# Side-chain swaps in a minibinder against an EthD domain-containing protein

An exposed isoleucine, flanked by a histidine, an asparagine and a proline, marks the helical binding site on this target, an EthD domain-containing protein from Alphaproteobacteria. The design set against it was an 89-residue minibinder.

Target sequence: MIKMSFAVYRRPDLTQEQFLDHWFNIHAPIAKKYAKALRIRRYVQLHGGDYEAARQMTQSRGCQPPHDGVVEIWWDSEEDRLAGAASPEGQEGGRLLQADELNFCDMSRSSVMFGVERVIIDELDG

Starting binder: GSSAYDAKVALELVKIILEDLEDKGKSEIRKYRDTLKDILERGIENAGDDEKKKKKKAIKLLEAIEEAEKKDDDDDLVDKLLDILDEAQ

The two are predicted to dock like this:
């Protein structure tokens, strides 16, 4: 499996609540509609908040300001991801997802990576 | 010139949102009036020269949302907006 991790900062004119609401209630439905065509196997939004730990760690380590969320998306392989993206319906979904990002994301501050998970500890019951 | 976010994109996004509201509950549109207006305003602003019909439709949608907001009455708004989207132009 290959995974995309996209750390996202909100548009500076939005509150955190407005950002999270658009992401979950507007953007996620677009992803759901096109998930099969894009060959997405798993889609997870990590919603940020006003956590004291994030503020403290940012200050103590001199980090960039905390991002507002992370989307994580899994495919079976890079070949499947590319095939989904190249399909007619996948192209439509990709275009709409990218266009909608302008409504709530500050992409100039955001960062995307791709990788393969290496599980070190797994004590979750699910 | 044409941009990635034009009148066609705005209309498509509004349609997806409205169809999702049919499943979630049409009264939820009250929470999204500002979002829908922002999407439509961006689509109108960025409409290409070849999108005059789509631009007019986006303006009609925006006017319907503003009228519902003025009356503080959203009871029929999802259906009104879907009817506008389905109009032949």
């Amino acid at each position: 499996m290959i995974k995309m991790s996209f750390a996202v900062y909100r548009r500076p004119d939005l509150t955190q609540e407005q950002f999270l609401d658009h992401w979950f209630n507007i953007h996620a439905p677009i992803a759901k509609k096109y998930a099969k065509a894009l060959r997405i196997r798993r889609y997870v939004q990590l919603h940020g908040g006003d956590y004291e730990a994030a503020r403290q760690m940012t200050q103590s380590r001199g980090c960039q300001p905390p991002h507002d969320g992370v989307v994580e998306i899994w495919w079976d392989s890079e070949e499947d991801r590319l095939a989904g993206a190249a399909s007619p319906e996948g192209q439509e979904g990709g275009r709409l997802l990218q266009a909608d990002e302008l409504n709530f994301c500050d992409m100039s501050r955001s960062s995307v990576m791709f990788g393969v998970e290496r599980v070190i500890i797994d004590e979750l019951d699910g | 010139g044409s941009s990635a976010y034009d009148a066609k994109v705005a209309l498509e996004l509004v349609k997806i949102i409205l169809e999702d509201l049919e499943d979630k509950g049409k009264s939820e549109i009250r929470k999204y009036r500002d979002t829908l207006k922002d999407i439509l305003e961006r689509g109108i602003e960025n409409a290409g020269d070849d999108e005059k019909k789509k631009k007019k439709k986006a303006i009609k949608l925006l006017e319907a949302i503003e009228e519902a907001e003025k009356k503080d009455d959203d009871d029929d708004l999802v259906d009104k907006l879907l009817d506008i989207l389905d109009e032949a132009q």

All structures and outcomes here were computed rather than measured, with each effect judged by comparing how the predicted interfaces scored.

At the start, the binder's first helix laid L13, I16 and I17 across target I26, I30 and L96, while its E12 formed a salt bridge with target R95. From the second helix, Y32 and T35 also met that isoleucine, I26. Binder Y5 and R42 hydrogen-bonded to target N103. Each candidate was made from the current lead, the best design up to that point.

## D to T at position 20, Y to P at 32, R to K at 42

The first candidate combined D to T at position 20, Y to P at 32 and R to K at 42, and was predicted to be harmful. The original side chains had reached target P29, N25, I26 and N103, but the candidate could not be placed reliably. Proline may have disturbed the second helix, though no single swap could be blamed.

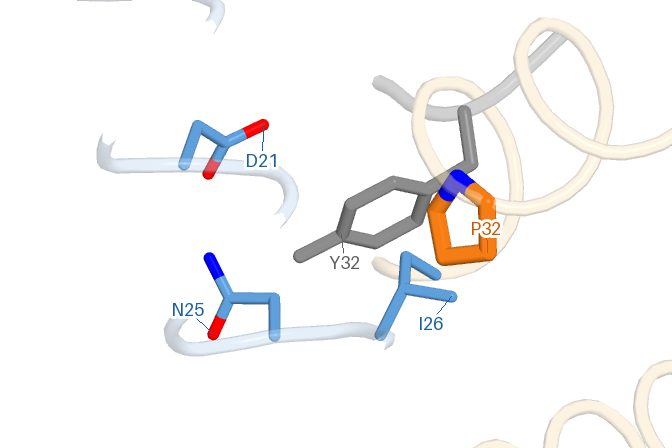
Y to P at position 32, with the old side chain gray, the new one orange, and target D21, N25 and I26 blue. Each close-up shows one of several predicted models, with close polar atoms joined by dashes; the description keeps to bonds found in a majority of the models.

## K to N at position 24

Swapping K to N at position 24 was predicted to do harm. The lysine had only grazed target N25 and P29, yet with asparagine the binder's placement became uncertain. Such light contacts did not explain the result.

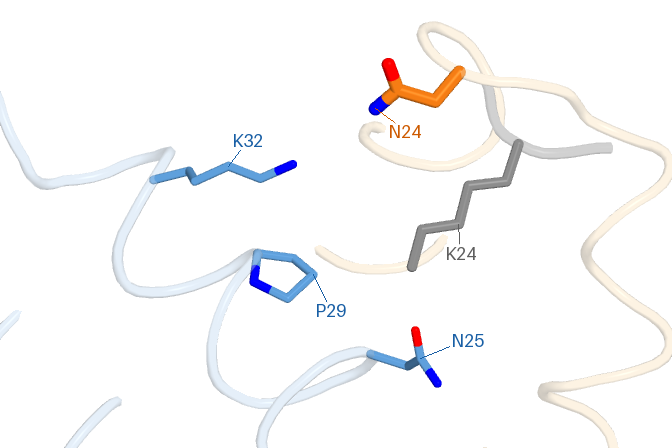
K to N at position 24, near target N25, P29 and K32.

## Y to S at position 32

Y to S at position 32 came out as harmful in the prediction. Tyrosine had hydrogen-bonded to target N25 and rested against N25 and I26, whereas serine gave no dependable arrangement. It kept a hydroxyl, but probably lacked the reach and surface of the ring.

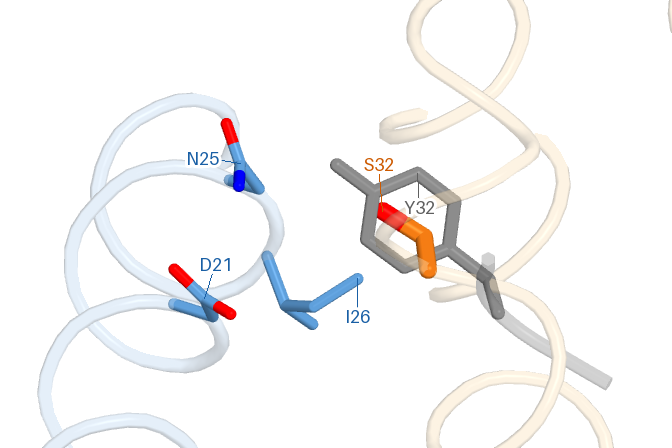
Y to S at position 32, with target D21, N25 and I26.

## Y to A at position 5

The prediction for Y to A at position 5 was a harmful effect, so the starting design remained the current lead. This loop tyrosine had covered target A99 and N103 and hydrogen-bonded to the latter. With alanine the complex was poorly defined, suggesting that the ring helped anchor this end of the binder.

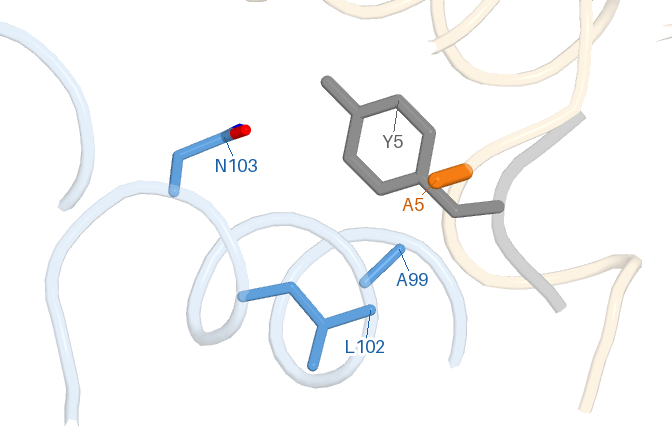
Y to A at position 5, overlaid on the earlier design's pose beside target A99, L102 and N103.

## L to I at position 13

L to I at position 13 was predicted to be very helpful, and this candidate became the current lead. Leucine had touched target I30, L96 and D100, and isoleucine kept I30 and D100. Elsewhere, binder V9 gained contact with target A99, binder I17 with P29 and binder I39 with I26, although Y5 lost its hydrogen bond. Moving the branch nearer the backbone may have let both helices settle more snugly.

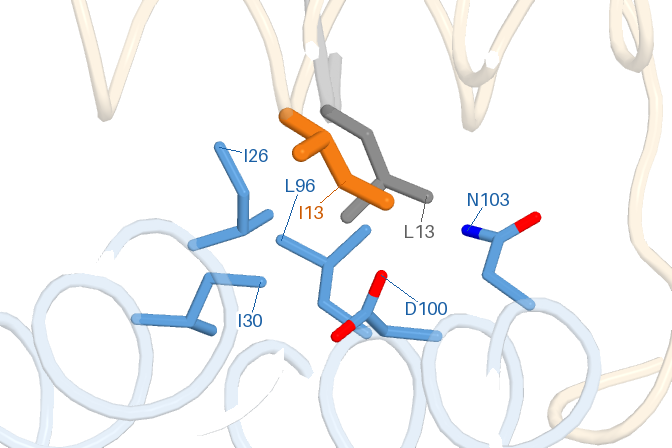
L to I at position 13, among target I26, I30, L96, D100 and N103.

## I to E at position 16

Changing I to E at position 16 was modelled as very harmful. Isoleucine had lain against target P29, I30 and K33, and glutamate left the binder without a convincing placement. The cost of burying a carboxylate against proline and isoleucine likely outweighed any attraction to the lysine.

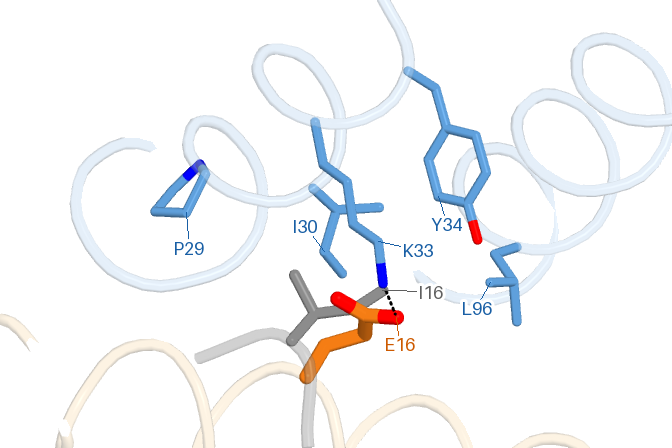
I to E at position 16, facing target P29, I30, K33, Y34 and L96.

## I to V at position 39

I to V at position 39 was predicted to help and was carried forward. On the second helix, isoleucine had pressed against target H22 and I26, which valine merely brushed. Binder Y5 regained its hydrogen bond to target N103 and binder T35 made one to D21. The salt bridge from binder E19 to target K33 was lost, as was the contact of Y32 with I26. Removing a little bulk perhaps allowed the helix to reseat.

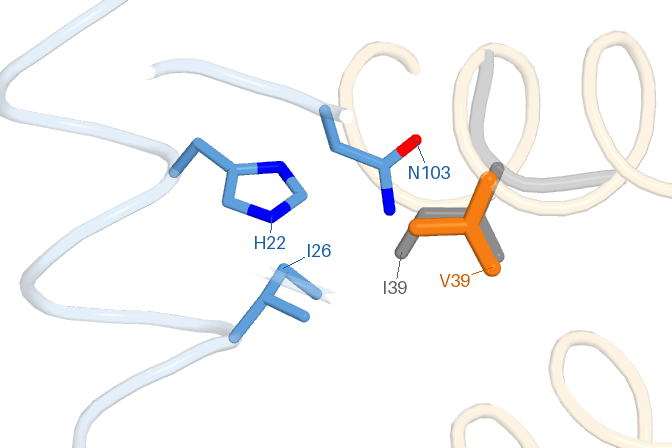
I to V at position 39, beside target H22, I26 and N103.

## I to V at position 17

The next swap, I to V at position 17, was computed to be helpful and joined the current lead. Valine held the same target partners, I26 and P29, and binder V39 now closed onto I26. An unfavorable pairing of binder K8 with target R95 disappeared, but binder K24 approached target K32. Binder T35 also lost its hydrogen bond, and V9 its contact with target L96. A closer fit around I26 was a plausible source of the net gain.

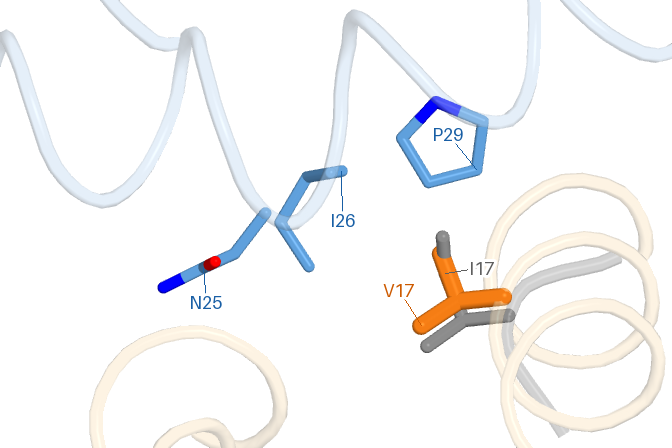
I to V at position 17, with target N25, I26 and P29.

## K to E at position 80

K to E at position 80 was predicted to be harmless but no improvement, and was not kept. Neither side chain, out on the fourth helix, made steady contact with the target. Binder R42 shifted its packing from target N103 to L102 without evident consequence.

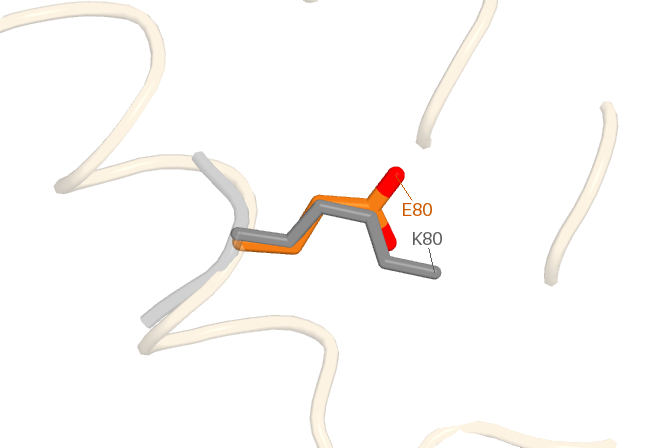
K to E at position 80, with no target residue near enough to draw.

## R to H at position 42

A harmful effect was predicted for R to H at position 42. Despite lying near the like charge of target R11, arginine had leaned on N103 and hydrogen-bonded to its side chain and backbone. Histidine scarcely reached N103, and apparently offered nothing to replace those bonds.

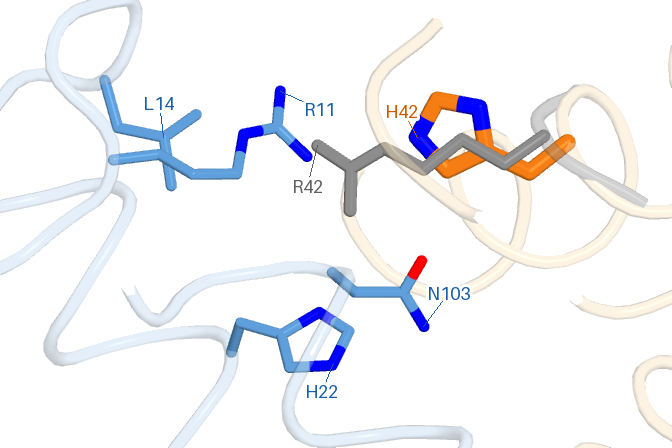
R to H at position 42, near target R11, L14, H22 and N103.

## A to I at position 4, D to A at 38, R to F at 42

Together, A to I at position 4, D to A at 38 and R to F at 42 were predicted to be helpful, and all three entered the current lead. Where alanine had skimmed the surface, binder I4 lay against target Q98, A99 and L102. Position 38 went from no steady contact to a light touch on N103. Binder F42 exchanged the arginine's hydrogen bonds for contact with L102 and removed the charge near target R11, while T35 recovered its bond to D21. Nonpolar cover for L102 seemed a reasonable explanation, but the swaps' individual shares were unresolved.

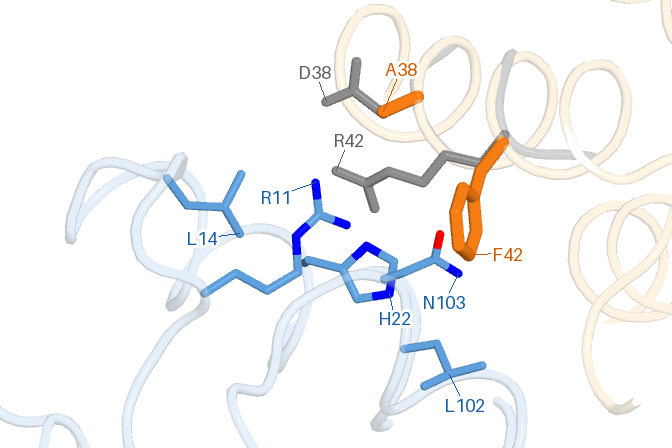
R to F at position 42 and D to A at 38, with target R11, L14, H22, L102 and N103.

## K to N at position 31

K to N at position 31 registered as neutral in the prediction, and the current lead stood. A faint contact with target D21 gave way to an equally faint one with N25, as might be expected at the rim of an interface.

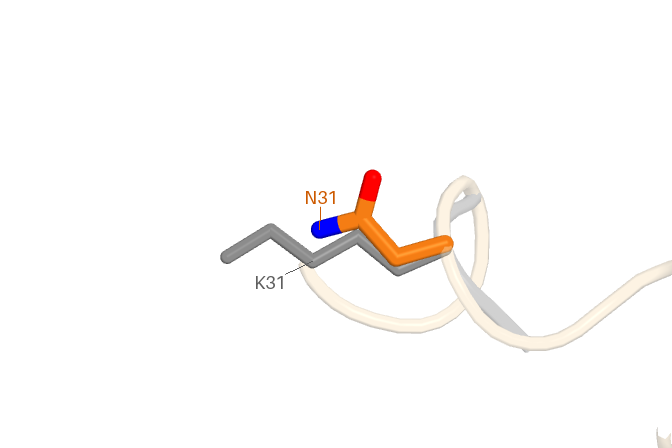
K to N at position 31, with no target residue within drawing range.

## Y to R at position 5

Y to R at position 5 was predicted to be very harmful. Arginine lay against target L102, abandoning the tyrosine's contacts with A99 and N103, hydrogen bond included. Binder V9 picked up A99, but F42 lost target L102 and T35 its bond to D21. A flexible, charged chain seemed a poor substitute for the ring, and may have displaced F42.

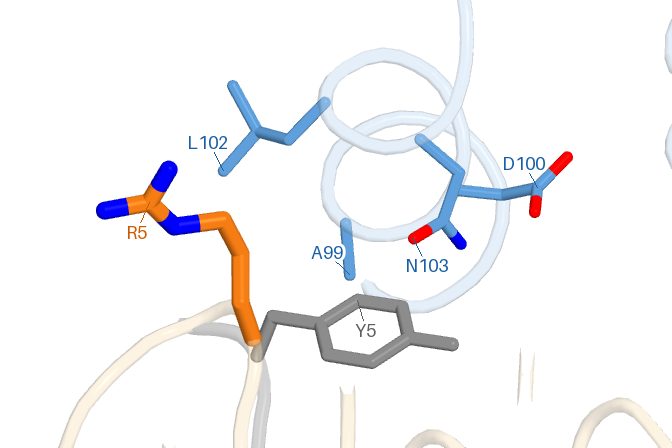
Y to R at position 5, beside target A99, D100, L102 and N103.

## K to R at position 31

Swapping K to R at position 31 was modelled as harmless, with no gain to keep. Lysine had hardly reached target D21, and arginine, though longer, found no steady partner.

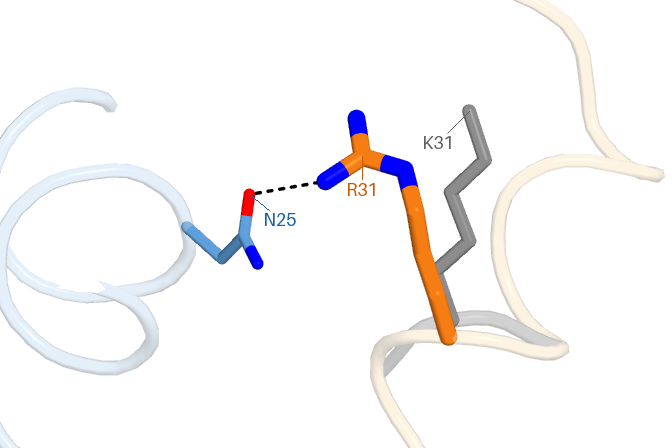
K to R at position 31, with target N25.

## F to I at position 42

For F to I at position 42, the predicted harm was large. Phenylalanine had rested on target L102, whereas isoleucine only grazed N103. Binder T35 lost its bond to target D21, and the separation of binder K24 from target K32 did not compensate. Being nonpolar was evidently not enough here, and the shorter, branched side chain probably could not span the gap to L102.

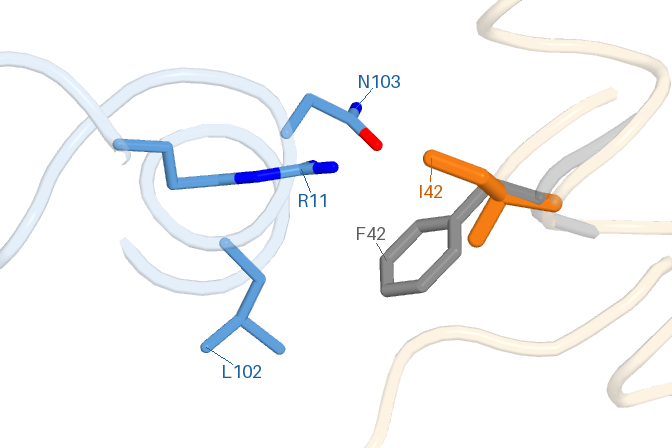
F to I at position 42, near target R11, L102 and N103.

## I to L at position 16, D to I at 20, Y to N at 32

The candidate carrying I to L at position 16, D to I at 20 and Y to N at 32 was predicted to be harmful. Each new side chain kept its predecessor's packing partners, but position 20 lost its salt bridge to target K32. Binder T35 and V39 also let go of target D21 and I26, while binder V9 gained A99 and K24 moved clear of K32. The missing charge or the missing ring could have mattered, but the effects could not be separated.

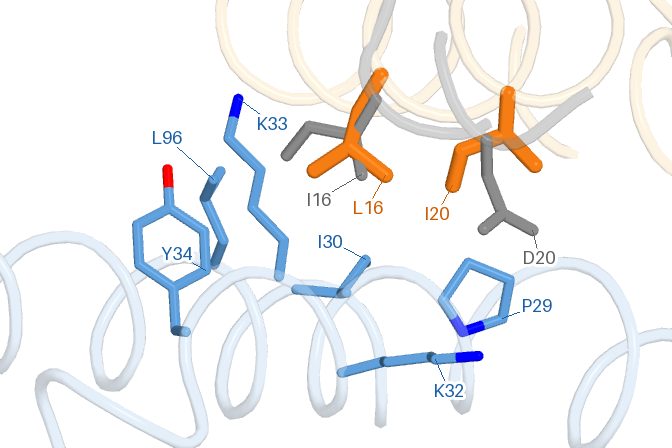
I to L at position 16 and D to I at 20, with target P29, I30, K32 and K33.

## L to I at position 36

L to I at position 36 made no appreciable predicted difference, so leucine stayed. It had sat against target I26, which isoleucine touched only lightly. Neighboring binder residues may have covered I26 well enough to absorb the change.

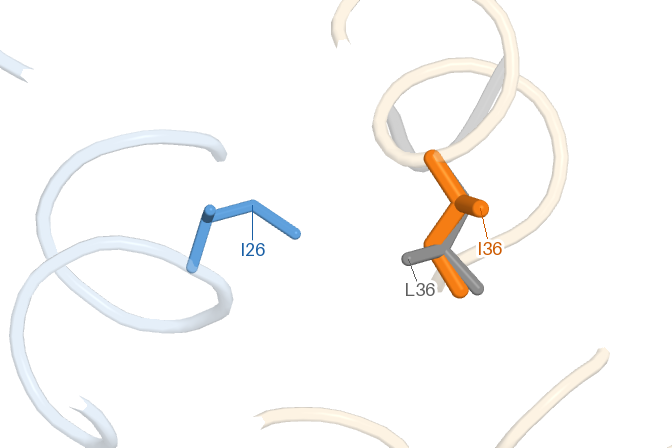
L to I at position 36, beside target I26.

## K to E at position 31

Reversing the charge, K to E at position 31, was predicted to be harmless and left the current lead in place. Glutamate made no steady contact, and the lysine's glancing approach to target D21 appeared dispensable.

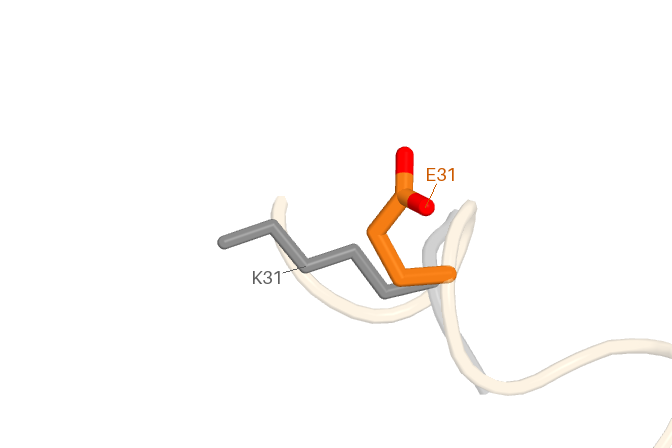
K to E at position 31, with no target residue close enough to show.

## The final design and what the target favors

The best design carried L to I at position 13, I to V at 17 and 39, A to I at 4, D to A at 38 and R to F at 42. Its interface was confidently modelled and predicted to be far better than the starting one.

Final binder: GSSIYDAKVALEIVKIVLEDLEDKGKSEIRKYRDTLKAVLEFGIENAGDDEKKKKKKAIKLLEAIEEAEKKDDDDDLVDKLLDILDEAQ

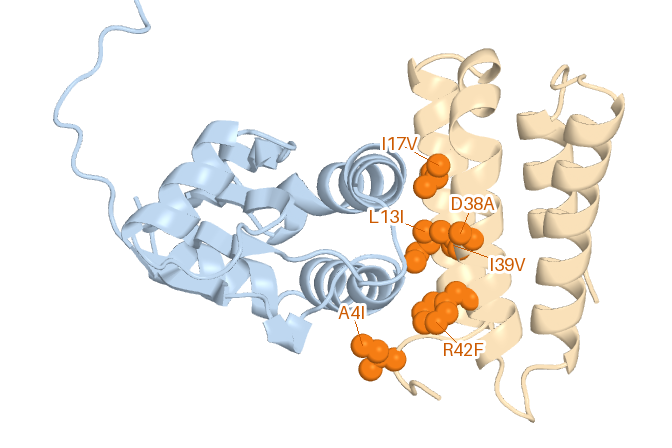
The final complex, with the target pale blue, the binder pale orange and side chains that differ from the start as orange spheres.

The predictions favored a closely fitted nonpolar center over target I26, P29 and I30, with isoleucine at binder positions 13 and 16 and the smaller valine at 17 and 39. Around target A99, L102 and N103, they favored tyrosine at binder position 5 and phenylalanine at 42, accompanied by I4 and A38, whose separate value went untested. The favored design also kept Y32 against target N25, along with polar links from binder E12, D20 and T35 to target R95, K32 and D21, respectively.

They argued against an acid at binder position 16, against giving up the tyrosine at 5 or 32, against histidine or isoleucine at 42 and, for unclear reasons, against asparagine at 24. Positions 31, 36 and 80 tolerated the swaps tried but gained nothing from them.